# Side chains at the interface between a minibinder and an Actinomycetes transcriptional regulator

An arginine on one of the target's helices was the most distinctive residue of this site, offering a charge to pair with, a hydrogen-bonding partner and a long side chain to lie against. The target was a transcriptional regulator family protein from Actinomycetes, possibly one domain of it, and the binder was a helical minibinder of 80 residues. All structures and effects on binding described here came from computation rather than experiment.

Target sequence: MHLEGRLADRDSWTADRCSVDRALSVIGTRTAMLVLREAAYGAHRFDEFARRVGVTDAVMAARLRQLTDDGLLRREPYREPGQRTRFEYHLTDMGRDVLPALLALMQWGDRYLTGEDGPPLRVTHMDCGAPVTAKVTCARGHEVPSDEISVRRSPRRVTPDATP

Starting binder sequence: SLLEQMSPEEWDRVITVAMAHKARINAKAAAGVPFTAQDREDIDFVILILEALVEDLKDFDPDFADKFRRERDQQRRYRQ

Predicted complex (target, then binder):
Amino acid sequence: MHLEGRLADRDSWTADRCSVDRALSVIGTRTAMLVLREAAYGAHRFDEFARRVGVTDAVMAARLRQLTDDGLLRREPYREPGQRTRFEYHLTDMGRDVLPALLALMQWGDRYLTGEDGPPLRVTHMDCGAPVTAKVTCARGHEVPSDEISVRRSPRRVTPDATP
Amino acid sequence: SLLEQMSPEEWDRVITVAMAHKARINAKAAAGVPFTAQDREDIDFVILILEALVEDLKDFDPDFADKFRRERDQQRRYRQ
Repeated sequence: MHLEGRLADRDSWTADRCSVDRALSVIGTRTAMLVLREAAYGAHRFDEFARRVGVTDAVMAARLRQLTDDGLLRREPYREPGQRTRFEYHLTDMGRDVLPALLALMQWGDRYLTGEDGPPLRVTHMDCGAPVTAKVTCARGHEVPSDEISVRRSPRRVTPDATP
Repeated sequence: SLLEQMSPEEWDRVITVAMAHKARINAKAAAGVPFTAQDREDIDFVILILEALVEDLKDFDPDFADKFRRERDQQRRYRQ
């Protein structure tokens, strides 16, 4: 990555309010990311999440509340015959949009952290059977290595004028 | 509230420690082993965290709030 323009001298500015930091405030816990993984695998109920993620009920309850409050999950009531109303948790569009980042993390973990055992899961495109890979592409479809990425300050947003 | 003062990462760590203490204290009570001064301090910490969880969850998931309220009340009984 190449810092350009006003960003060229990294010591002259701070990265406050950066979008990576904002994302980590929402999904920057092990439990939050593993909840999103299990929701993508079809979990909807608290006991599925707690068992599959392997944390205490207390940690899971706090994380499901936080992810719901932040808009990544929605909570839906359900009732089985003879039972109290309980809740299911479902990914929102915002929650599903984290899944490409989750797949990139899994790909990195598979490459560097599995050792001789190899990747535990095979992730393939349902239609053609080819392995799914996470890649950085530009708006024109080029694969962009990190040493070909330019970083500049965004243009200042123009607030629409409210005068009649 | 205590939850509003902590990041999610800090909160997860604090809850994890408190639940480990709760499990150890409950096992000790079930075995009939007397509580030490350190055990009483750990019980007080567990009570504090369970109270915060009850307050956080009471309007979100009343069943879990009730569960943690019962667990808090059990820890309070150990302190008596």

That arginine, Arg65, met Asp56, Leu57 and Phe60 of the binder's second helix. The binder's first helix lay along target Thr56, Ala58, Val59 and Arg63, while its third reached target Phe46, Asp57, Ala58 and Arg84. Each mutant was compared with the reference, the best design up to that point, which was initially the starting sequence.

## 1. F60D

F60D was predicted to diminish binding severely. In the reference, binder Phe60 rested among target Leu64, Arg65, Thr68, Arg75 and Tyr89, and made a backbone hydrogen bond to Arg75. With aspartate, the binder could not be placed reliably. A short, charged side chain probably could not replace the ring's broad packing surface, and would be costly to strip of water.

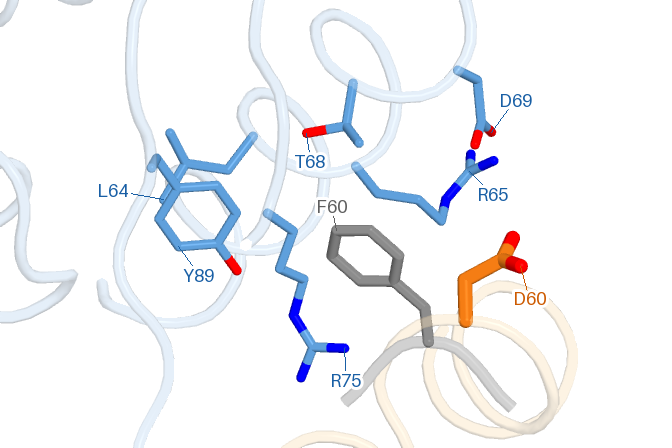
F60D, with the old side chain in gray, the new one in orange, and target residues including Leu64, Arg65, Arg75 and Tyr89 in blue. These views use one predicted model apiece and draw its polar contacts as dashes; the discussion ignores those that don't recur across predictions.

## 2. D12Y+F68M

D12Y+F68M came out behind in the prediction. Asp12, in the binder's first helix, had touched target Val59 and formed a salt bridge with Arg63, while Phe68, in the third helix, had covered target Ala58. The mutant gave no dependable model of the complex. Losing either the charge pair or the flat ring could have been responsible.

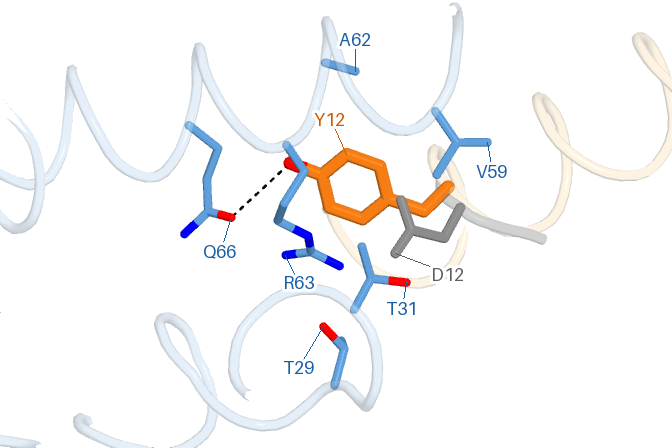
D12Y beside target Thr31, Val59 and Arg63.

## 3. F60V

F60V brought a large predicted loss, and the binder's position became uncertain. Valine kept the site hydrophobic, but its short, branched side chain presumably could not span the space between target Leu64 and Tyr89 as phenylalanine had. Nonpolar character alone appeared insufficient here.

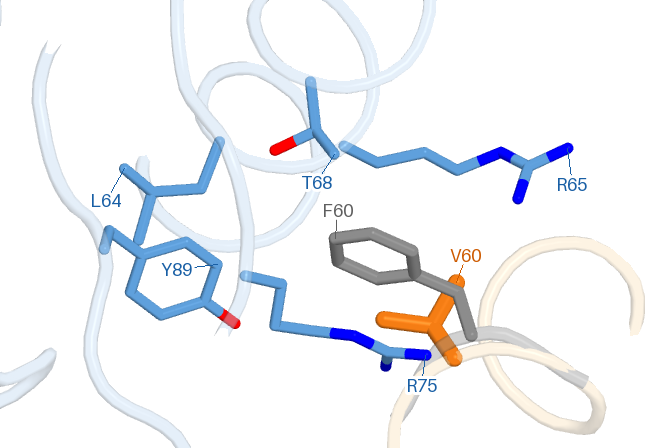
F60V, overlaid on the reference pose, among target Leu64, Arg65, Thr68, Arg75 and Tyr89.

## 4. P8R+F64L

P8R+F64L left predicted binding about the same and was not kept. Pro8, in the binder's first helix, had only grazed the target. Arginine there hydrogen-bonded to the backbone of target Ser25, lay against Gln66 and formed a salt bridge with Asp70, but it also approached the like charge of Arg63.

In the binder's third helix, Leu64 retained the phenylalanine's contact with target Phe46 but not with Asp57. Elsewhere, binder Asp61 gained a hydrogen bond to target Tyr89 and binder Phe68 reached target Asp57, while binder Asp56 and Leu57 stopped packing against target Arg65. Gains and losses may have cancelled, though neither substitution was tested alone.

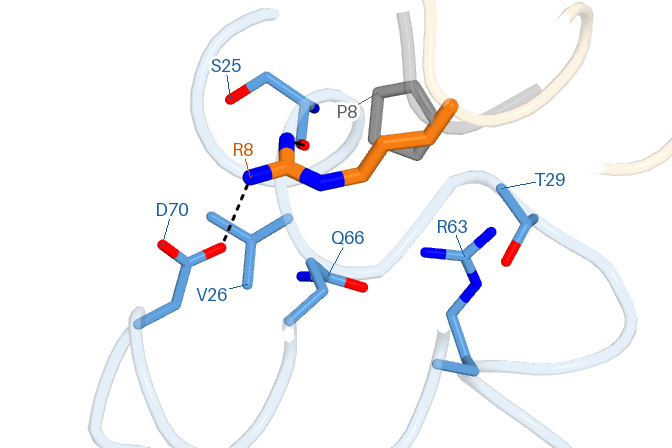
P8R near target Ser25, Arg63, Gln66 and Asp70.

## 5. I15N+F68V

I15N+F68V was predicted to impair binding greatly. Ile15, in the binder's first helix, had covered target Ala58 and Val59, and binder Phe68 had also leaned on Ala58. No trustworthy arrangement emerged for the mutant. Making one side chain polar while shortening the other plausibly left this nonpolar patch poorly covered, but their shares of the loss could not be separated.

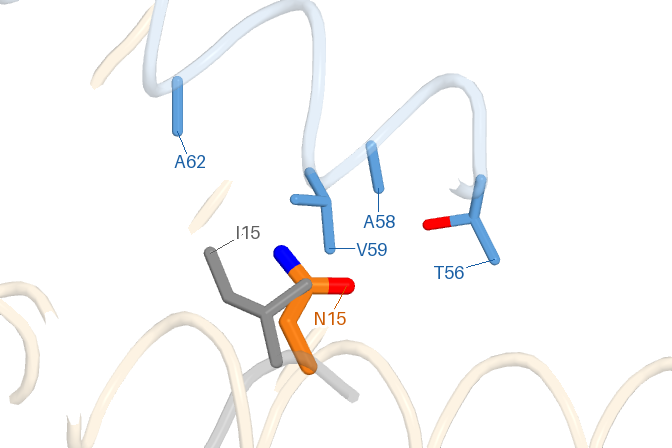
I15N facing target Thr56, Ala58, Val59 and Ala62.

## 6. E9F

E9F came out about level in the prediction, so the reference stood. Glu9, in the binder's first helix, had merely brushed Thr29 in a target loop, and phenylalanine did no more. A large hydrophobic ring seemingly had little to offer without a surface to settle against.

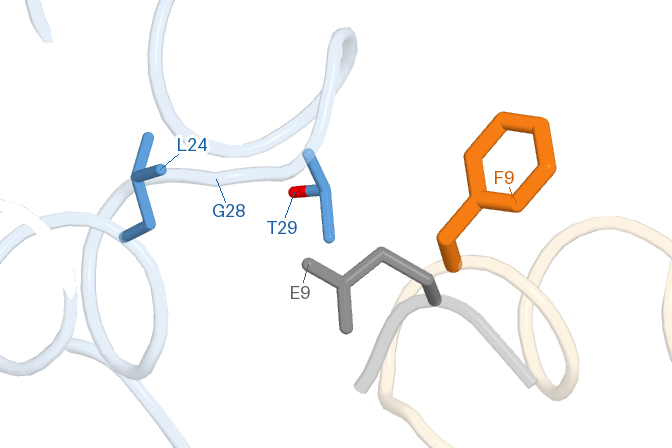
E9F near target Leu24, Gly28 and Thr29.

## 7. F68N

F68N produced a predicted loss. The binder's ring had lain over target Ala58, and with asparagine the complex could not be modelled with confidence. A small polar amide is a poor partner for an alanine methyl group, which suggested that nonpolar cover from position 68 mattered in itself.

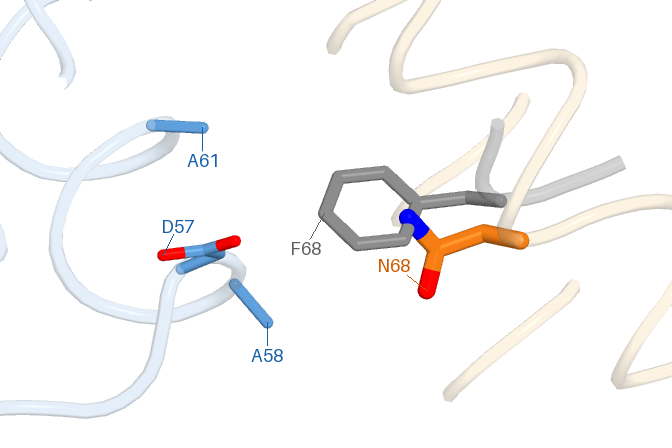
F68N opposite target Asp57, Ala58 and Ala61.

## 8. E9G

E9G was predicted to improve binding, and this mutant became the reference. Like glutamate, binder Gly9 made only glancing contact with target Thr29. The added contact lay elsewhere, between binder Phe64 and target Ala61. Glycine might have let the helices settle a little differently, but the local contacts did not explain the gain. Removal of the charge was unlikely to be the whole reason, since phenylalanine had removed it too.

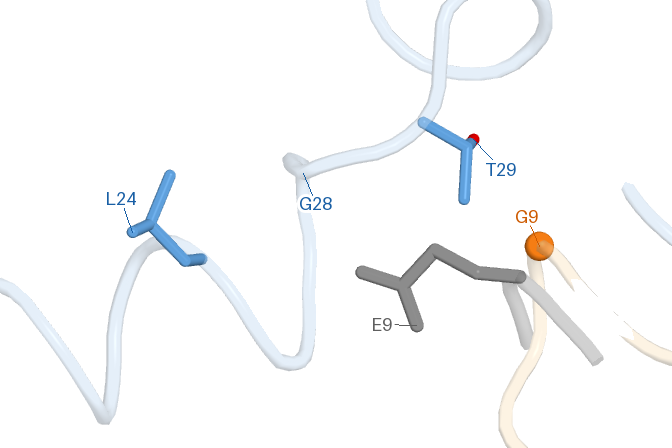
E9G alongside target Leu24, Gly28 and Thr29.

## 9. D66E

D66E made no appreciable difference to predicted binding and was set aside. Neither aspartate nor glutamate at this position in the binder's third helix held a lasting contact with the target. Lengthening an unengaged side chain while keeping its charge apparently changed little.

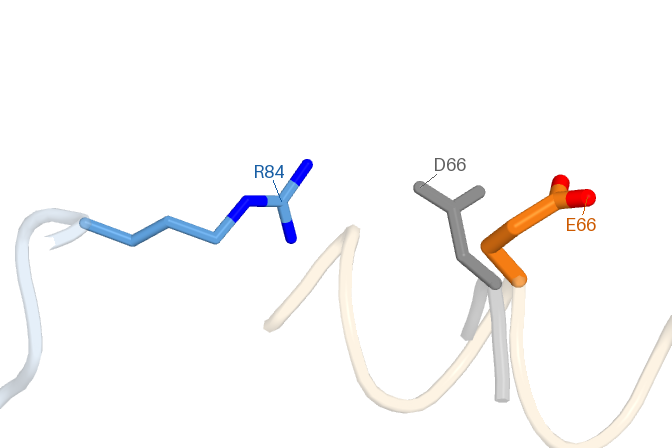
D66E shown with target Arg84.

## 10. D12V

D12V was predicted to diminish binding. In the reference, binder Asp12 lay against target Val59 and Arg63 and paired with the arginine's charge. Valine kept only the Val59 contact. Nonpolar packing apparently could not make up for losing the interaction with Arg63.

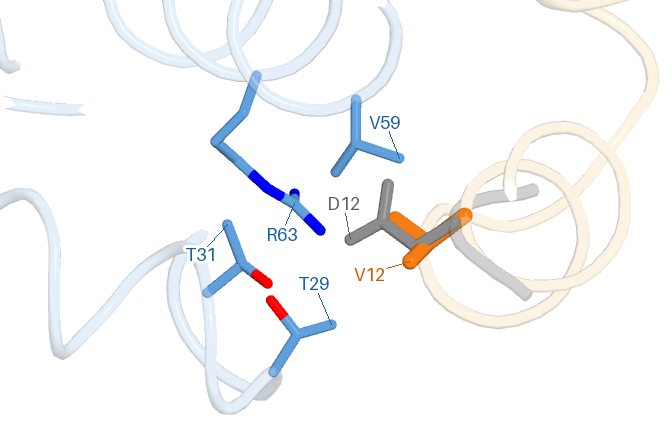
D12V next to target Thr31, Val59 and Arg63.

## 11. F60R

F60R came out far behind in the prediction, with no reliable placement of the binder. Arginine had ample length, but it would have brought a positive charge to where binder Phe60 had sat between target Arg65 and Arg75. Repulsion and the loss of aromatic packing were both plausible causes.

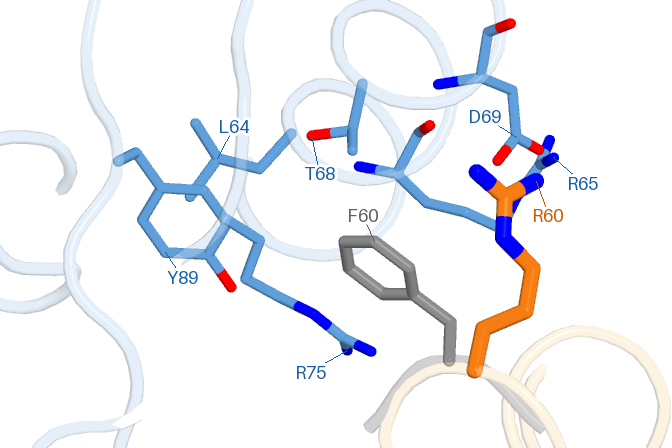
F60R, overlaid on the reference pose, with target Leu64, Arg65, Asp69, Arg75 and Tyr89.

## 12. D12N

D12N led to a predicted loss. Binder Asn12 still hydrogen-bonded to target Arg63, but the salt bridge was gone, as was the packing against Val59 and Arg63. Because asparagine is close to aspartate in size and shape, the comparison pointed to the negative charge as the useful feature.

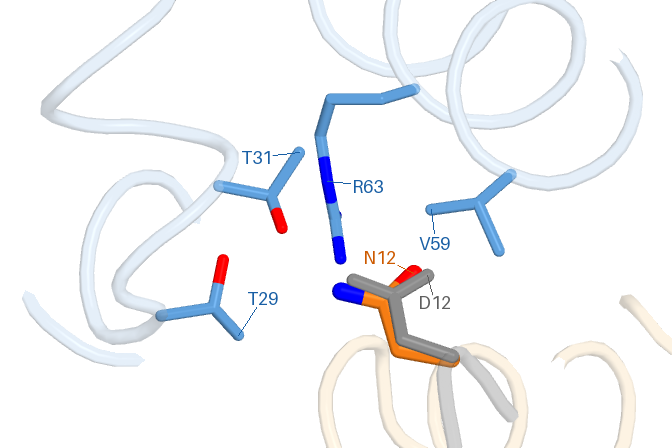
D12N with target Thr29, Thr31, Val59 and Arg63.

## 13. F60E

F60E was predicted to impair binding severely, and no convincing complex was obtained. An acid might seem a natural partner for target Arg65 and Arg75, but binder Phe60 had used those residues as packing surfaces, together with Leu64, Thr68 and Tyr89. The large losses with aspartate, valine, arginine and glutamate all fitted a need for a bulky nonpolar side chain.

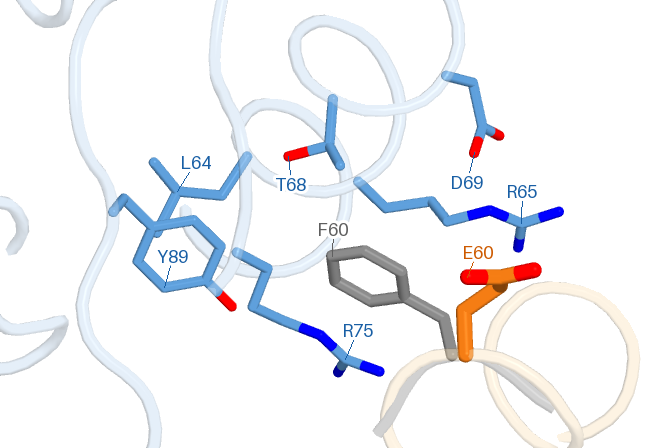
F60E amid target Leu64, Arg65, Thr68, Arg75 and Tyr89.

## 14. F64H

F64H was predicted to boost binding strongly and joined E9G in the reference. Binder Phe64 had contacted target Phe46, Asp57 and Ala61. Histidine kept only Phe46, while binder Phe68 gained contact with target Asp57.

These contacts did not account for so large a gain, because the leucine in P8R+F64L had given a similar pattern with no net benefit. Possibly a smaller, polar ring suited the surroundings of the charged target Asp57 while still giving Phe46 an aromatic partner.

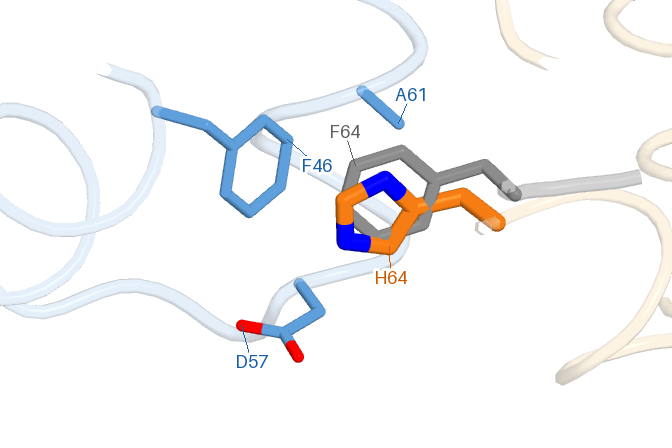
F64H beside target Phe46, Asp57 and Ala61.

## 15. D56Q

D56Q left predicted binding essentially unchanged and was not carried forward. In the binder's second helix, glutamine preserved the backbone hydrogen bond to target Arg65, gave up the salt bridge and packing there, and touched target Ala62 instead. Binder Pro8 gained a backbone hydrogen bond to target Arg63, while packing was lost between binder Asp12 and target Arg63 and between binder Leu57 and target Arg65. This salt bridge thus seemed replaceable, perhaps because the new contacts compensated.

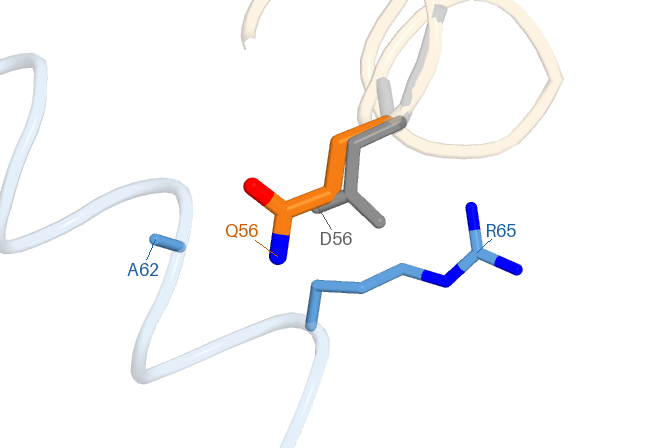
D56Q near target Ala62 and Arg65.

## 16. D12E+A29S

D12E+A29S came out ahead in the prediction, and both substitutions were kept. Binder Glu12 maintained the salt bridge to target Arg63 and the contact with Val59. It no longer packed against Arg63, but it reached target Thr31, touching it and forming a hydrogen bond. Nearby, binder Trp11 settled against target Arg63 and Gln66, and binder Pro8 made a backbone hydrogen bond to Arg63.

Position 29, also in the binder's first helix, had no persistent target contact as either alanine or serine. The longer acid was therefore the likelier source of the gain, although no mutant isolated it.

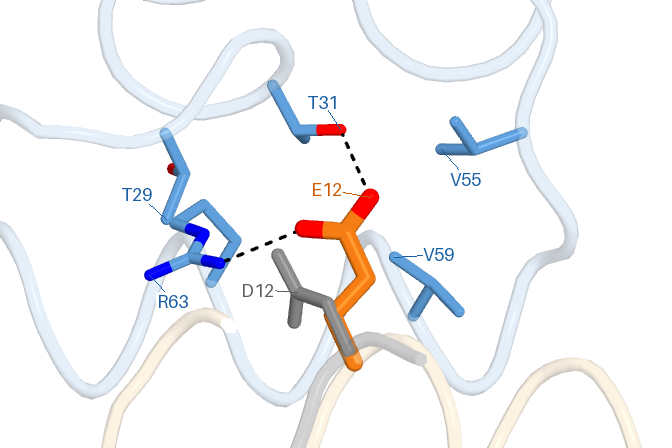
D12E among target Thr31, Val55, Val59 and Arg63.

## The resulting design

The best design overall carried E9G+D12E+A29S+F64H. It came out far ahead of the starting sequence in the prediction, and its interface was modelled with confidence.

Final binder sequence: SLLEQMSPGEWERVITVAMAHKARINAKSAAGVPFTAQDREDIDFVILILEALVEDLKDFDPDHADKFRRERDQQRRYRQ

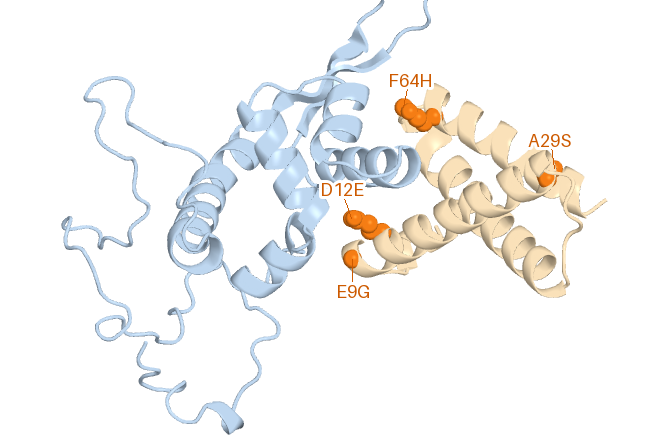
The whole final complex, with the target in pale blue, the binder in pale orange and the side chains that differ from the start as orange spheres.

## What this target wants from a binder

The predictions most clearly favored phenylalanine at binder position 60, set among target Leu64, Arg65, Thr68, Arg75 and Tyr89. They also favored an acid at binder position 12 to pair with target Arg63, with glutamate additionally reaching Thr31. Over target Ala58 and Val59 they favored nonpolar cover from binder Phe68 and probably Ile15, which was never changed alone. Histidine was preferred at binder position 64, beside target Phe46, and glycine at position 9, both for reasons the contacts left open.

Binder Met19 and Leu57 added packing, and binder Asp63 and Lys67 formed salt bridges with target Arg84 and Asp57 respectively, but their importance went untested. The changes to avoid, by these predictions, were a small or charged side chain at binder position 60, a neutral one at 12 and a small polar one at 68.